Q: A tryptophan on the target, a DUF695 domain-containing protein from Chryseobacterium, meets both helices of a 74-residue minibinder.

The target sequence is: MELRSDIEPDLKTAENRYPGILKLILDYTAHVDLSGDEDLSVYSQLESELHSITQKNVSQYSMEWWEEEGIEVLAFRIALPDPEKVENLSPEEIEEITFRIENPVIINKDWEEQTFEEQFSLYLDNYYRQFLALNKDK

The starting binder is: SSEQEALIERLREEVEEAKEEAREANRALQAALAAGGSGPEARKARRSAKRTYQHEKNILVRLEKQLEQELAKQ

The two are predicted to dock like this:
């Protein structure tokens, strides 16, 4: 089942933002590894730049990506616009979203040949869970 | 210096090895996803393959950054 566009994750925006966000996080990590960040001024600059790109409060994300899901997943989650509330969410739409959470897309190519959407498709379950939490109501 | 050049060559080799490990881990992850299944063993296999892929990508990213830093010193 296809879903209407205001339900679908905005992967085009995520793809446009992703390279810049990845670079900012890598540069931040390299700076902190070399010089530290005792007064958090380097982190505050990163937060400001990421907020300027995404309008998100990035304090919800851990910048210790090596202890978490890794830098590419971190950059993707920051780059992807959050889900929004929609009108008239149907039981059929909820069922399709639940199906997508439970059934990741299978990609039969090396990661270097995958498209952006293919590379990150297995991480969309968090987006859909957030969408349902916002919209499945109440 | 000769020591710096040797370090750069070692890092280049380690980066290429890490790329191969990440490709292999990604293939294993895709195979685990394709195998499917809803039981605890199938879910564990997918989680483990995903963690391995993420681990190999983190190693690669760290090595690429180290190589970049050494090249900047030249």
């Amino acid at each position: 089942m296809e879903l209407r566009s205001d339900i679908e994750p905005d992967l085009k925006t995520a793809e446009n933002r992703y390279p810049g966000i990845l670079k900012l996080i890598l540069d931040y990590t390299a700076h902190v590894d070399l010089s530290g960040d005792e007064d958090l001024s380097v982190y505050s600059q990163l937060e400001s730049e990421l907020h300027s790109i995404t309008q998100k409060n990035v304090s919800q994300y851990s910048m210790e990506w090596w202890e978490e899901e890794g830098i590419e997943v971190l950059a993707f989650r920051i780059a992807l616009p959050d889900p929004e509330k929609v009108e008239n969410l149907s039981p059929e739409e909820i069922e399709e979203i639940t199906f997508r959470i439970e059934n990741p897309v299978i990609i039969n190519k090396d990661w270097e040949e995958q498209t952006f959407e293919e590379q990150f498709s297995l991480y969309l379950d968090n987006y859909y869970r957030q969408f349902l939490a916002l919209n499945k109501d109440k | 210096s000769s020591e710096q050049e040797a370090l750069i060559e070692r890092l280049r080799e380690e980066v290429e090895e890490a790329k191969e490990e990440a490709r292999e881990a990604n293939r294993a992850l895709q195979a685990a996803l394709a195998a499917g299944g809803s039981g605890p063993e199938a879910r564990k296999a997918r989680r483990s393959a995903k963690r391995t892929y993420q681990h190999e990508k983190n190693i690669l990213v760290r090595l690429e950054k180290q190589l970049e830093q050494e090249l900047a010193k030249q």

How is each substitution judged?

A: Each variant is compared with the running best. The structures and the effects of each change are inferred from computational predictions, not measured.

Q: The binder's Leu29, in helix 1, only grazes the target's Leu122. Would the leucine 29 to phenylalanine variant outcompete the starting design for the target?

A: No, it is predicted to lose, so leucine stays. The variant cannot be placed on the target with confidence, which leaves no contacts to explain the loss.

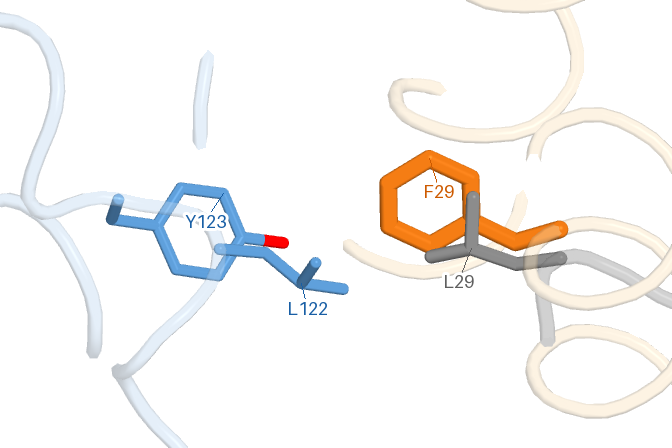
Leucine 29 to phenylalanine, with the old side chain in gray, the new one in orange and the target's Leu122 and Tyr123 in blue. Each close-up shows one of several predicted models, with close polar atoms joined by dashes; some don't hold up in repeat predictions, and the text doesn't count them.

Q: The binder's Arg23, in helix 1, lies against the target's Trp111 and forms a salt bridge with Glu112. Does arginine 23 to glutamate leave affinity intact?

A: No, predicted affinity drops sharply, and arginine stays. No reliable pose emerges, but reversing the charge probably turns attraction to Glu112 into repulsion.

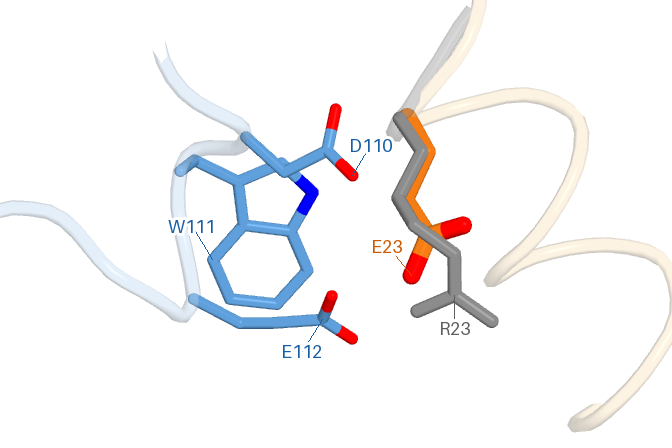
Arginine 23 to glutamate, laid onto the earlier design's pose, beside the target's Asp110, Trp111 and Glu112.

Q: In helix 2, the binder's Val61 rests on the target's Leu26 and Ile71. Where does valine 61 to proline belong: stronger binder, weaker binder or no change?

A: No change is predicted, so valine stays. Proline touches the same residues, while the binder's Lys57 gains contact with the target's Trp111, and its Lys65 with Leu26. Proline usually strains a helix, but no net cost shows here.

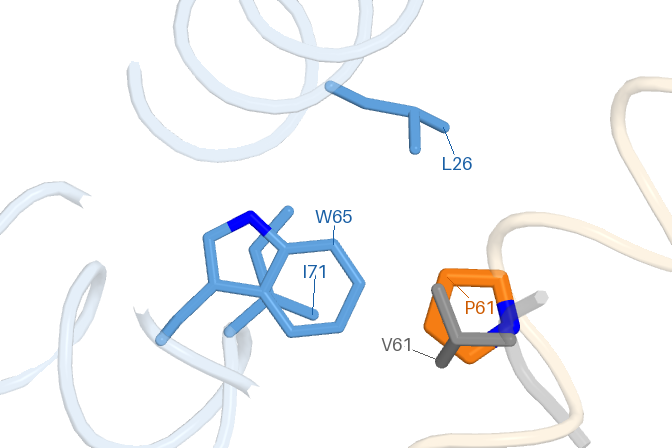
Valine 61 to proline, with the target's Leu26, Trp65 and Ile71.

Q: The binder's Asn58, in helix 2, sits against the target's Trp65 and Gly70. Is binding worse or better with asparagine 58 to threonine?

A: Neither; modelled binding is about the same, and asparagine stays. Threonine touches the target's Trp66 instead, and the binder's Arg23 loses some contact with Glu112. This may be a roughly even trade.

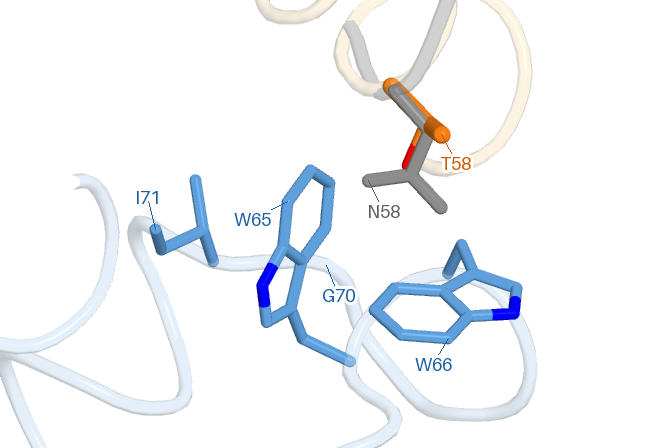
Asparagine 58 to threonine, with the target's Trp65, Trp66, Gly70 and Ile71.

Q: The binder's Gln54, in helix 2, leans on the target's Glu69 and hydrogen-bonds to Tyr123. Could glutamine 54 to glycine cost the binder some grip?

A: No, the predicted grip tightens greatly, making this the running best. Glycine merely brushes the target's Glu69 and Gly70. Nearby, the binder's Asn58 gains a hydrogen bond to the backbone of the target's Trp66 and contact with Ile71, while the binder's Leu29 settles against Leu122. Contacts with the target's Trp65 are lost, and the binder's Val61 leaves Ile71. Removing the side chain may let the helix fit better against the target loop around Gly70.

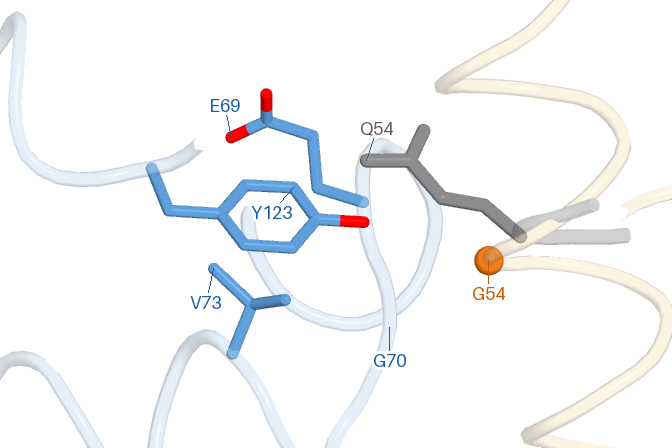
Glutamine 54 to glycine, with the target's Glu69, Gly70, Val73 and Tyr123.

Q: With Gly54 in place, the binder's Arg23 still touches the target's Trp111 and pairs with Glu112. Would the arginine 23 to tyrosine variant outcompete the running best?

A: No, it is expected to lose by a wide margin, and its pose is uncertain. Arginine stays. Neutral tyrosine and acidic glutamate both fare badly, suggesting that the positive charge beside Glu112 matters.

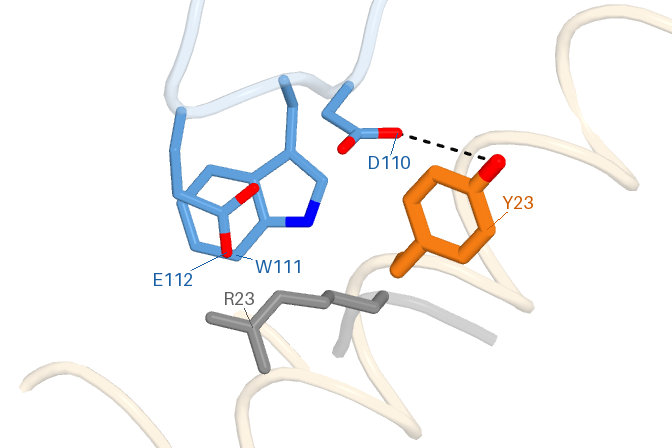
Arginine 23 to tyrosine, with the target's Asp110, Trp111 and Glu112.

Q: The binder's Asn58 now hydrogen-bonds to the target's backbone at Trp66 and Ile71, and lies against Gly70 and Ile71. In this setting, does asparagine 58 to threonine leave affinity intact?

A: Predicted affinity actually increases, and Thr58 joins Gly54 in the running best. Threonine keeps the hydrogen bond and packing with Ile71. The target's Trp111 gains contact with the binder's Tyr53 and Lys57 but loses it with Arg23. The same substitution is neutral alongside Gln54, so its benefit depends on Gly54, perhaps because the altered fit suits a compact side chain.

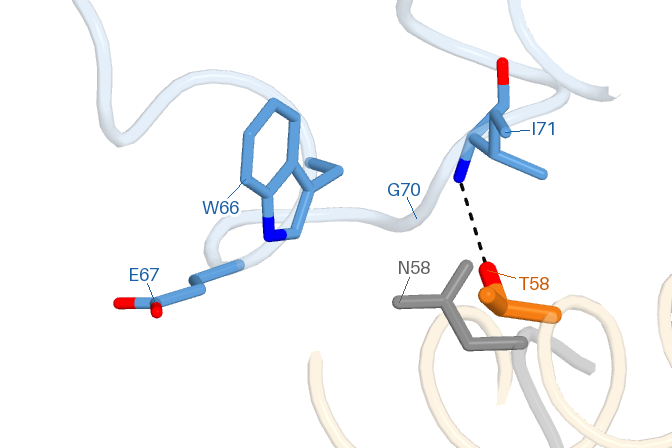
Asparagine 58 to threonine, with the target's Trp66, Glu67, Gly70 and Ile71.

Q: Given that bond from the binder's Thr58 to the backbone of the target's Ile71, how would you sort threonine 58 to valine: stronger, weaker or no change?

A: A much weaker binder, by prediction, so threonine stays. There is no dependable pose to inspect. Valine has nearly the same shape, with a methyl in place of the hydroxyl, so the lost hydrogen bond is the likely cause.

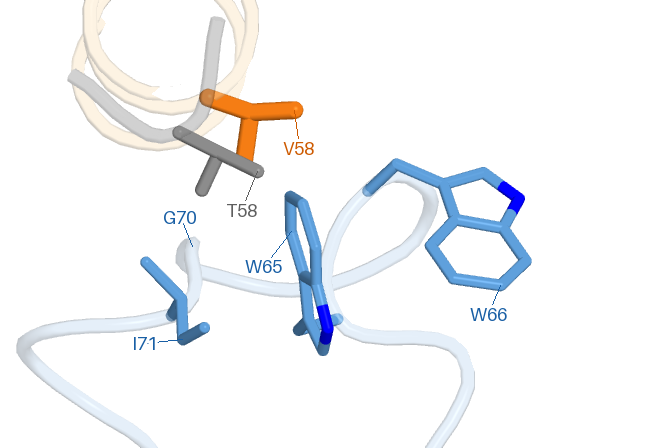
Threonine 58 to valine, with the target's Trp65, Trp66, Gly70 and Ile71.

Q: Farther along helix 2, the binder's Lys65 touches the target's Leu26 and makes a salt bridge with Asp27. Is binding worse or better with lysine 65 to tyrosine?

A: Better, as modelled, and Tyr65 is carried forward. The ring lies along a target helix, against Lys23, Leu26, Asp27 and Ala30, and a hydrogen bond to Asp27 replaces the salt bridge. The binder's Lys19 also reaches the target's Trp111, and its Arg23 reaches Asp110. The broader contact probably outweighs the lost charge pair.

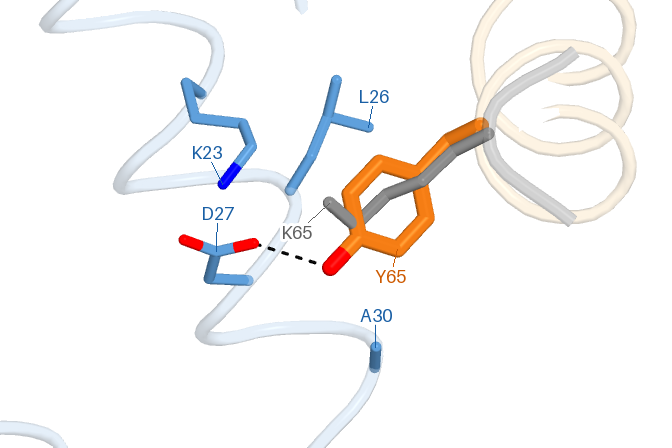
Lysine 65 to tyrosine, with the target's Lys23, Leu26, Asp27 and Ala30.

Q: The binder's Lys57, in helix 2, rests against the target's Trp111 and Glu72, forming a salt bridge with the latter. Could lysine 57 to leucine cost some grip?

A: Yes, the computed grip loosens greatly, so lysine stays. Leucine touches the same residues but cannot form the salt bridge, which is probably the main loss. The binder's Gln30 also loses its hydrogen bond to the backbone of the target's Lys109.

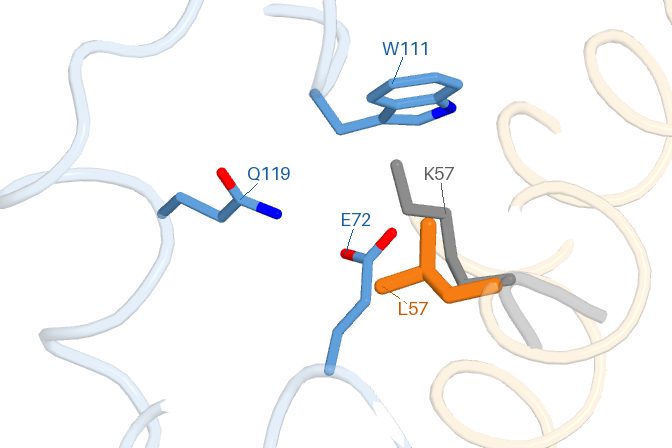
Lysine 57 to leucine, with the target's Glu72, Trp111 and Gln119.

Q: The binder's Thr58 still touches the target's Ile71 and bonds to its backbone. Would the threonine 58 to aspartate variant outcompete the running best?

A: No, the prediction is that it would lose, and threonine stays. Aspartate keeps the backbone bond and touches the target's Gly70 and Ile71, but the binder's Arg62 loses its salt bridge to the target's Asp33. A hydrogen bond alone seems insufficient, and negative charge may be unwelcome near this acidic stretch of the target.

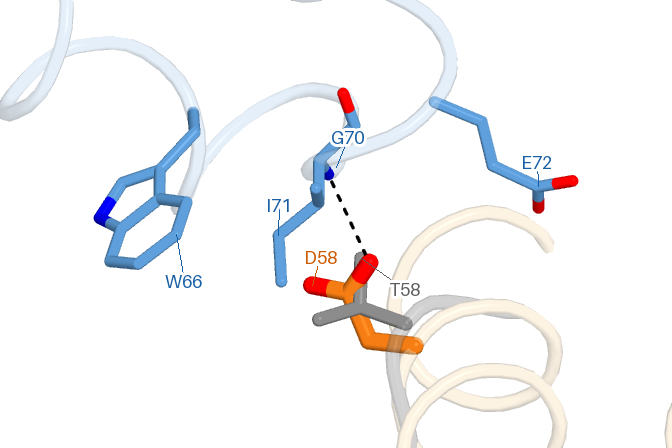
Threonine 58 to aspartate, with the target's Trp66, Gly70, Ile71 and Glu72.

Q: Returning to the binder's Lys57, paired with the target's Glu72 and touching Trp111, does lysine 57 to arginine leave affinity intact?

A: Yes, predicted affinity is intact, though with no clear gain lysine stays. Arginine preserves those contacts, salt bridge included, while some helix 1 contacts shift or drop away. Set beside the leucine result, this suggests that positive charge is what the position needs.

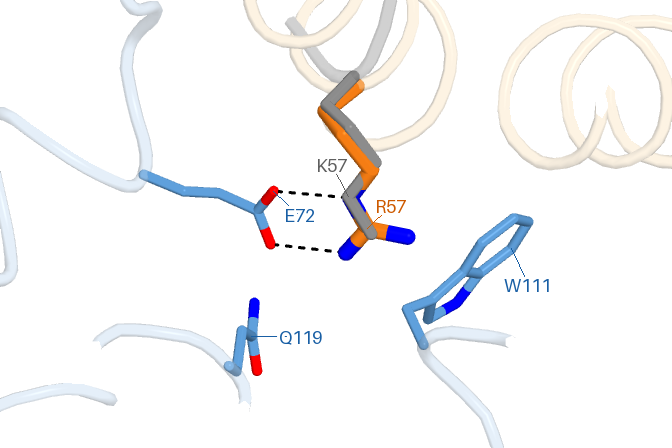
Lysine 57 to arginine, with the target's Glu72, Trp111 and Gln119.

Q: In the running best, the binder's Tyr53, in helix 2, only skims the target's Trp111 and Tyr123. Does tyrosine 53 to lysine count as stronger, weaker or no change?

A: No change is expected, and tyrosine stays. Lysine just brushes Tyr123, and the binder's Lys19 loses contact with Trp111. Neither side chain at position 53 appears to contribute much.

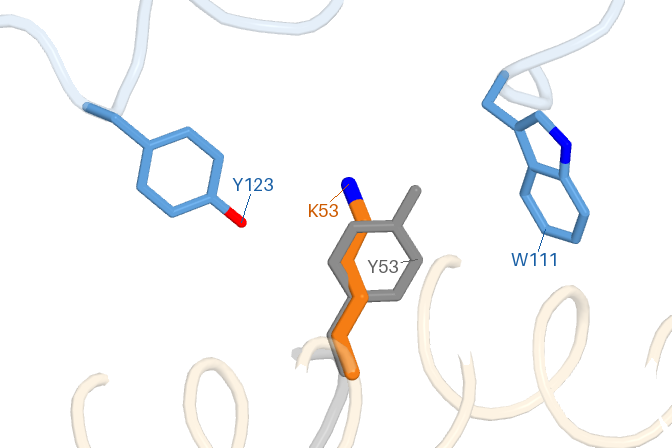
Tyrosine 53 to lysine, with the target's Trp111 and Tyr123.

Q: The binder's Glu21, in helix 1, has no consistent contact with the target. Is binding worse or better with glutamate 21 to arginine?

A: Neither; computed binding is essentially unchanged, so glutamate stays. Arginine finds no partner either, so the charge reversal is probably too far from the target to matter.

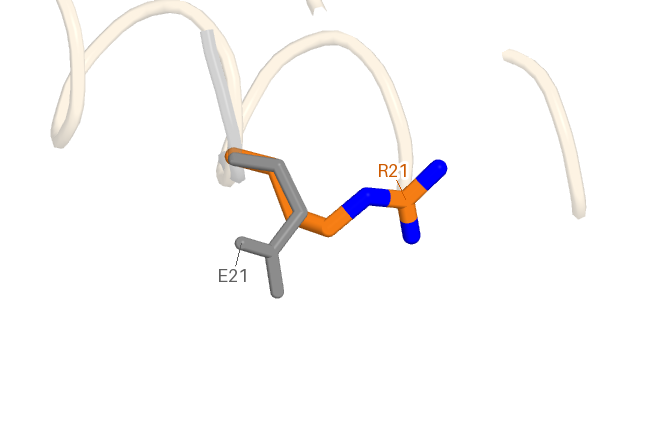
Glutamate 21 to arginine, with no target residue close enough to draw.

Q: The binder's Thr52, in helix 2, also lacks a steady partner on the target. Could threonine 52 to asparagine cost some grip?

A: No, the modelled grip stays about as before, and threonine is retained. Asparagine likewise makes no lasting contact, consistent with a position outside the interface.

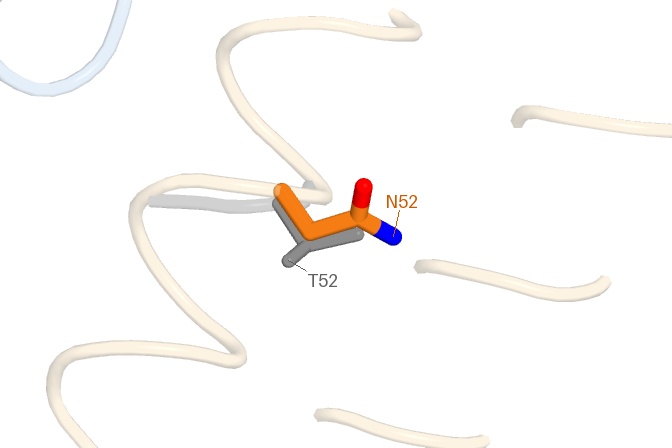
Threonine 52 to asparagine, with no target residue near enough to show.

Q: The binder's Ala34, in helix 1, now lightly touches the target's Ile106. Would the alanine 34 to tyrosine variant outcompete the running best?

A: Plausibly not; they look evenly matched in the predictions, and alanine stays. Tyrosine does settle against Ile106. The binder's Arg23 gains a salt bridge to the target's Asp110, and the binder's Asn26 takes over from Gln30 in bonding to the target's Lys109 backbone. The contacts do not explain why no gain follows.

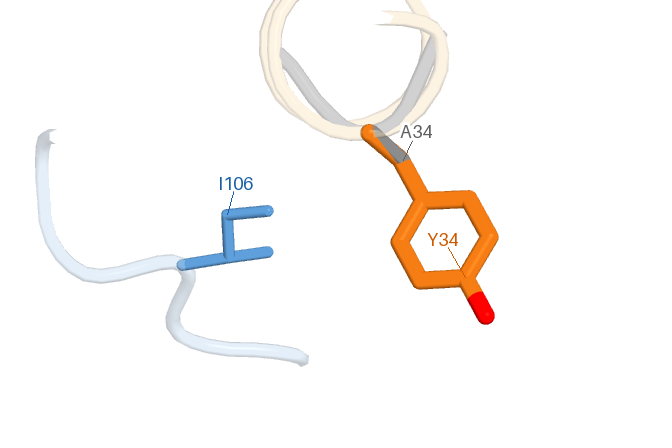
Alanine 34 to tyrosine, with the target's Ile106.

Q: Which design comes out best overall?

A: The one combining glutamine 54 to glycine, asparagine 58 to threonine and lysine 65 to tyrosine. It is predicted to bind far better than the start, with a confidently modelled interface.

Its sequence is: SSEQEALIERLREEVEEAKEEAREANRALQAALAAGGSGPEARKARRSAKRTYGHEKTILVRLEYQLEQELAKQ

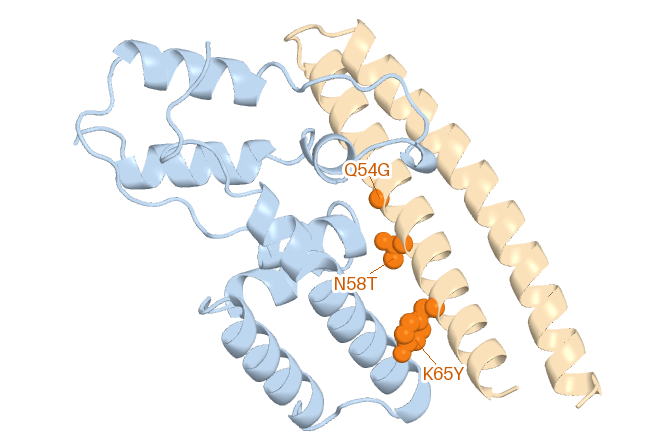
The whole final complex, with the target in pale blue, the binder in pale orange and the side chains that differ from the start as orange spheres.

Q: What does this target want from a binder?

A: The predictions favor positive side chains that lie against the target's Trp111 and pair with its acids: arginine at binder position 23 for Glu112, and lysine or arginine at 57 for Glu72. They favor glycine at 54 and, with it, threonine at 58, a small, neutral hydrogen-bonding partner for the target's Ile71 backbone. At 65 they prefer tyrosine, spread along the target helix around Asp27.

Supporting contacts, whose individual worth is untested, include salt bridges from the binder's Arg27 and Arg62 to the target's Asp110 and Asp33, backbone hydrogen bonds from the binder's Gln30, and its Leu60 against Trp111.

The predictions argue against removing the positive charge at 23 or 57, placing valine or aspartate at 58, or putting phenylalanine at 29.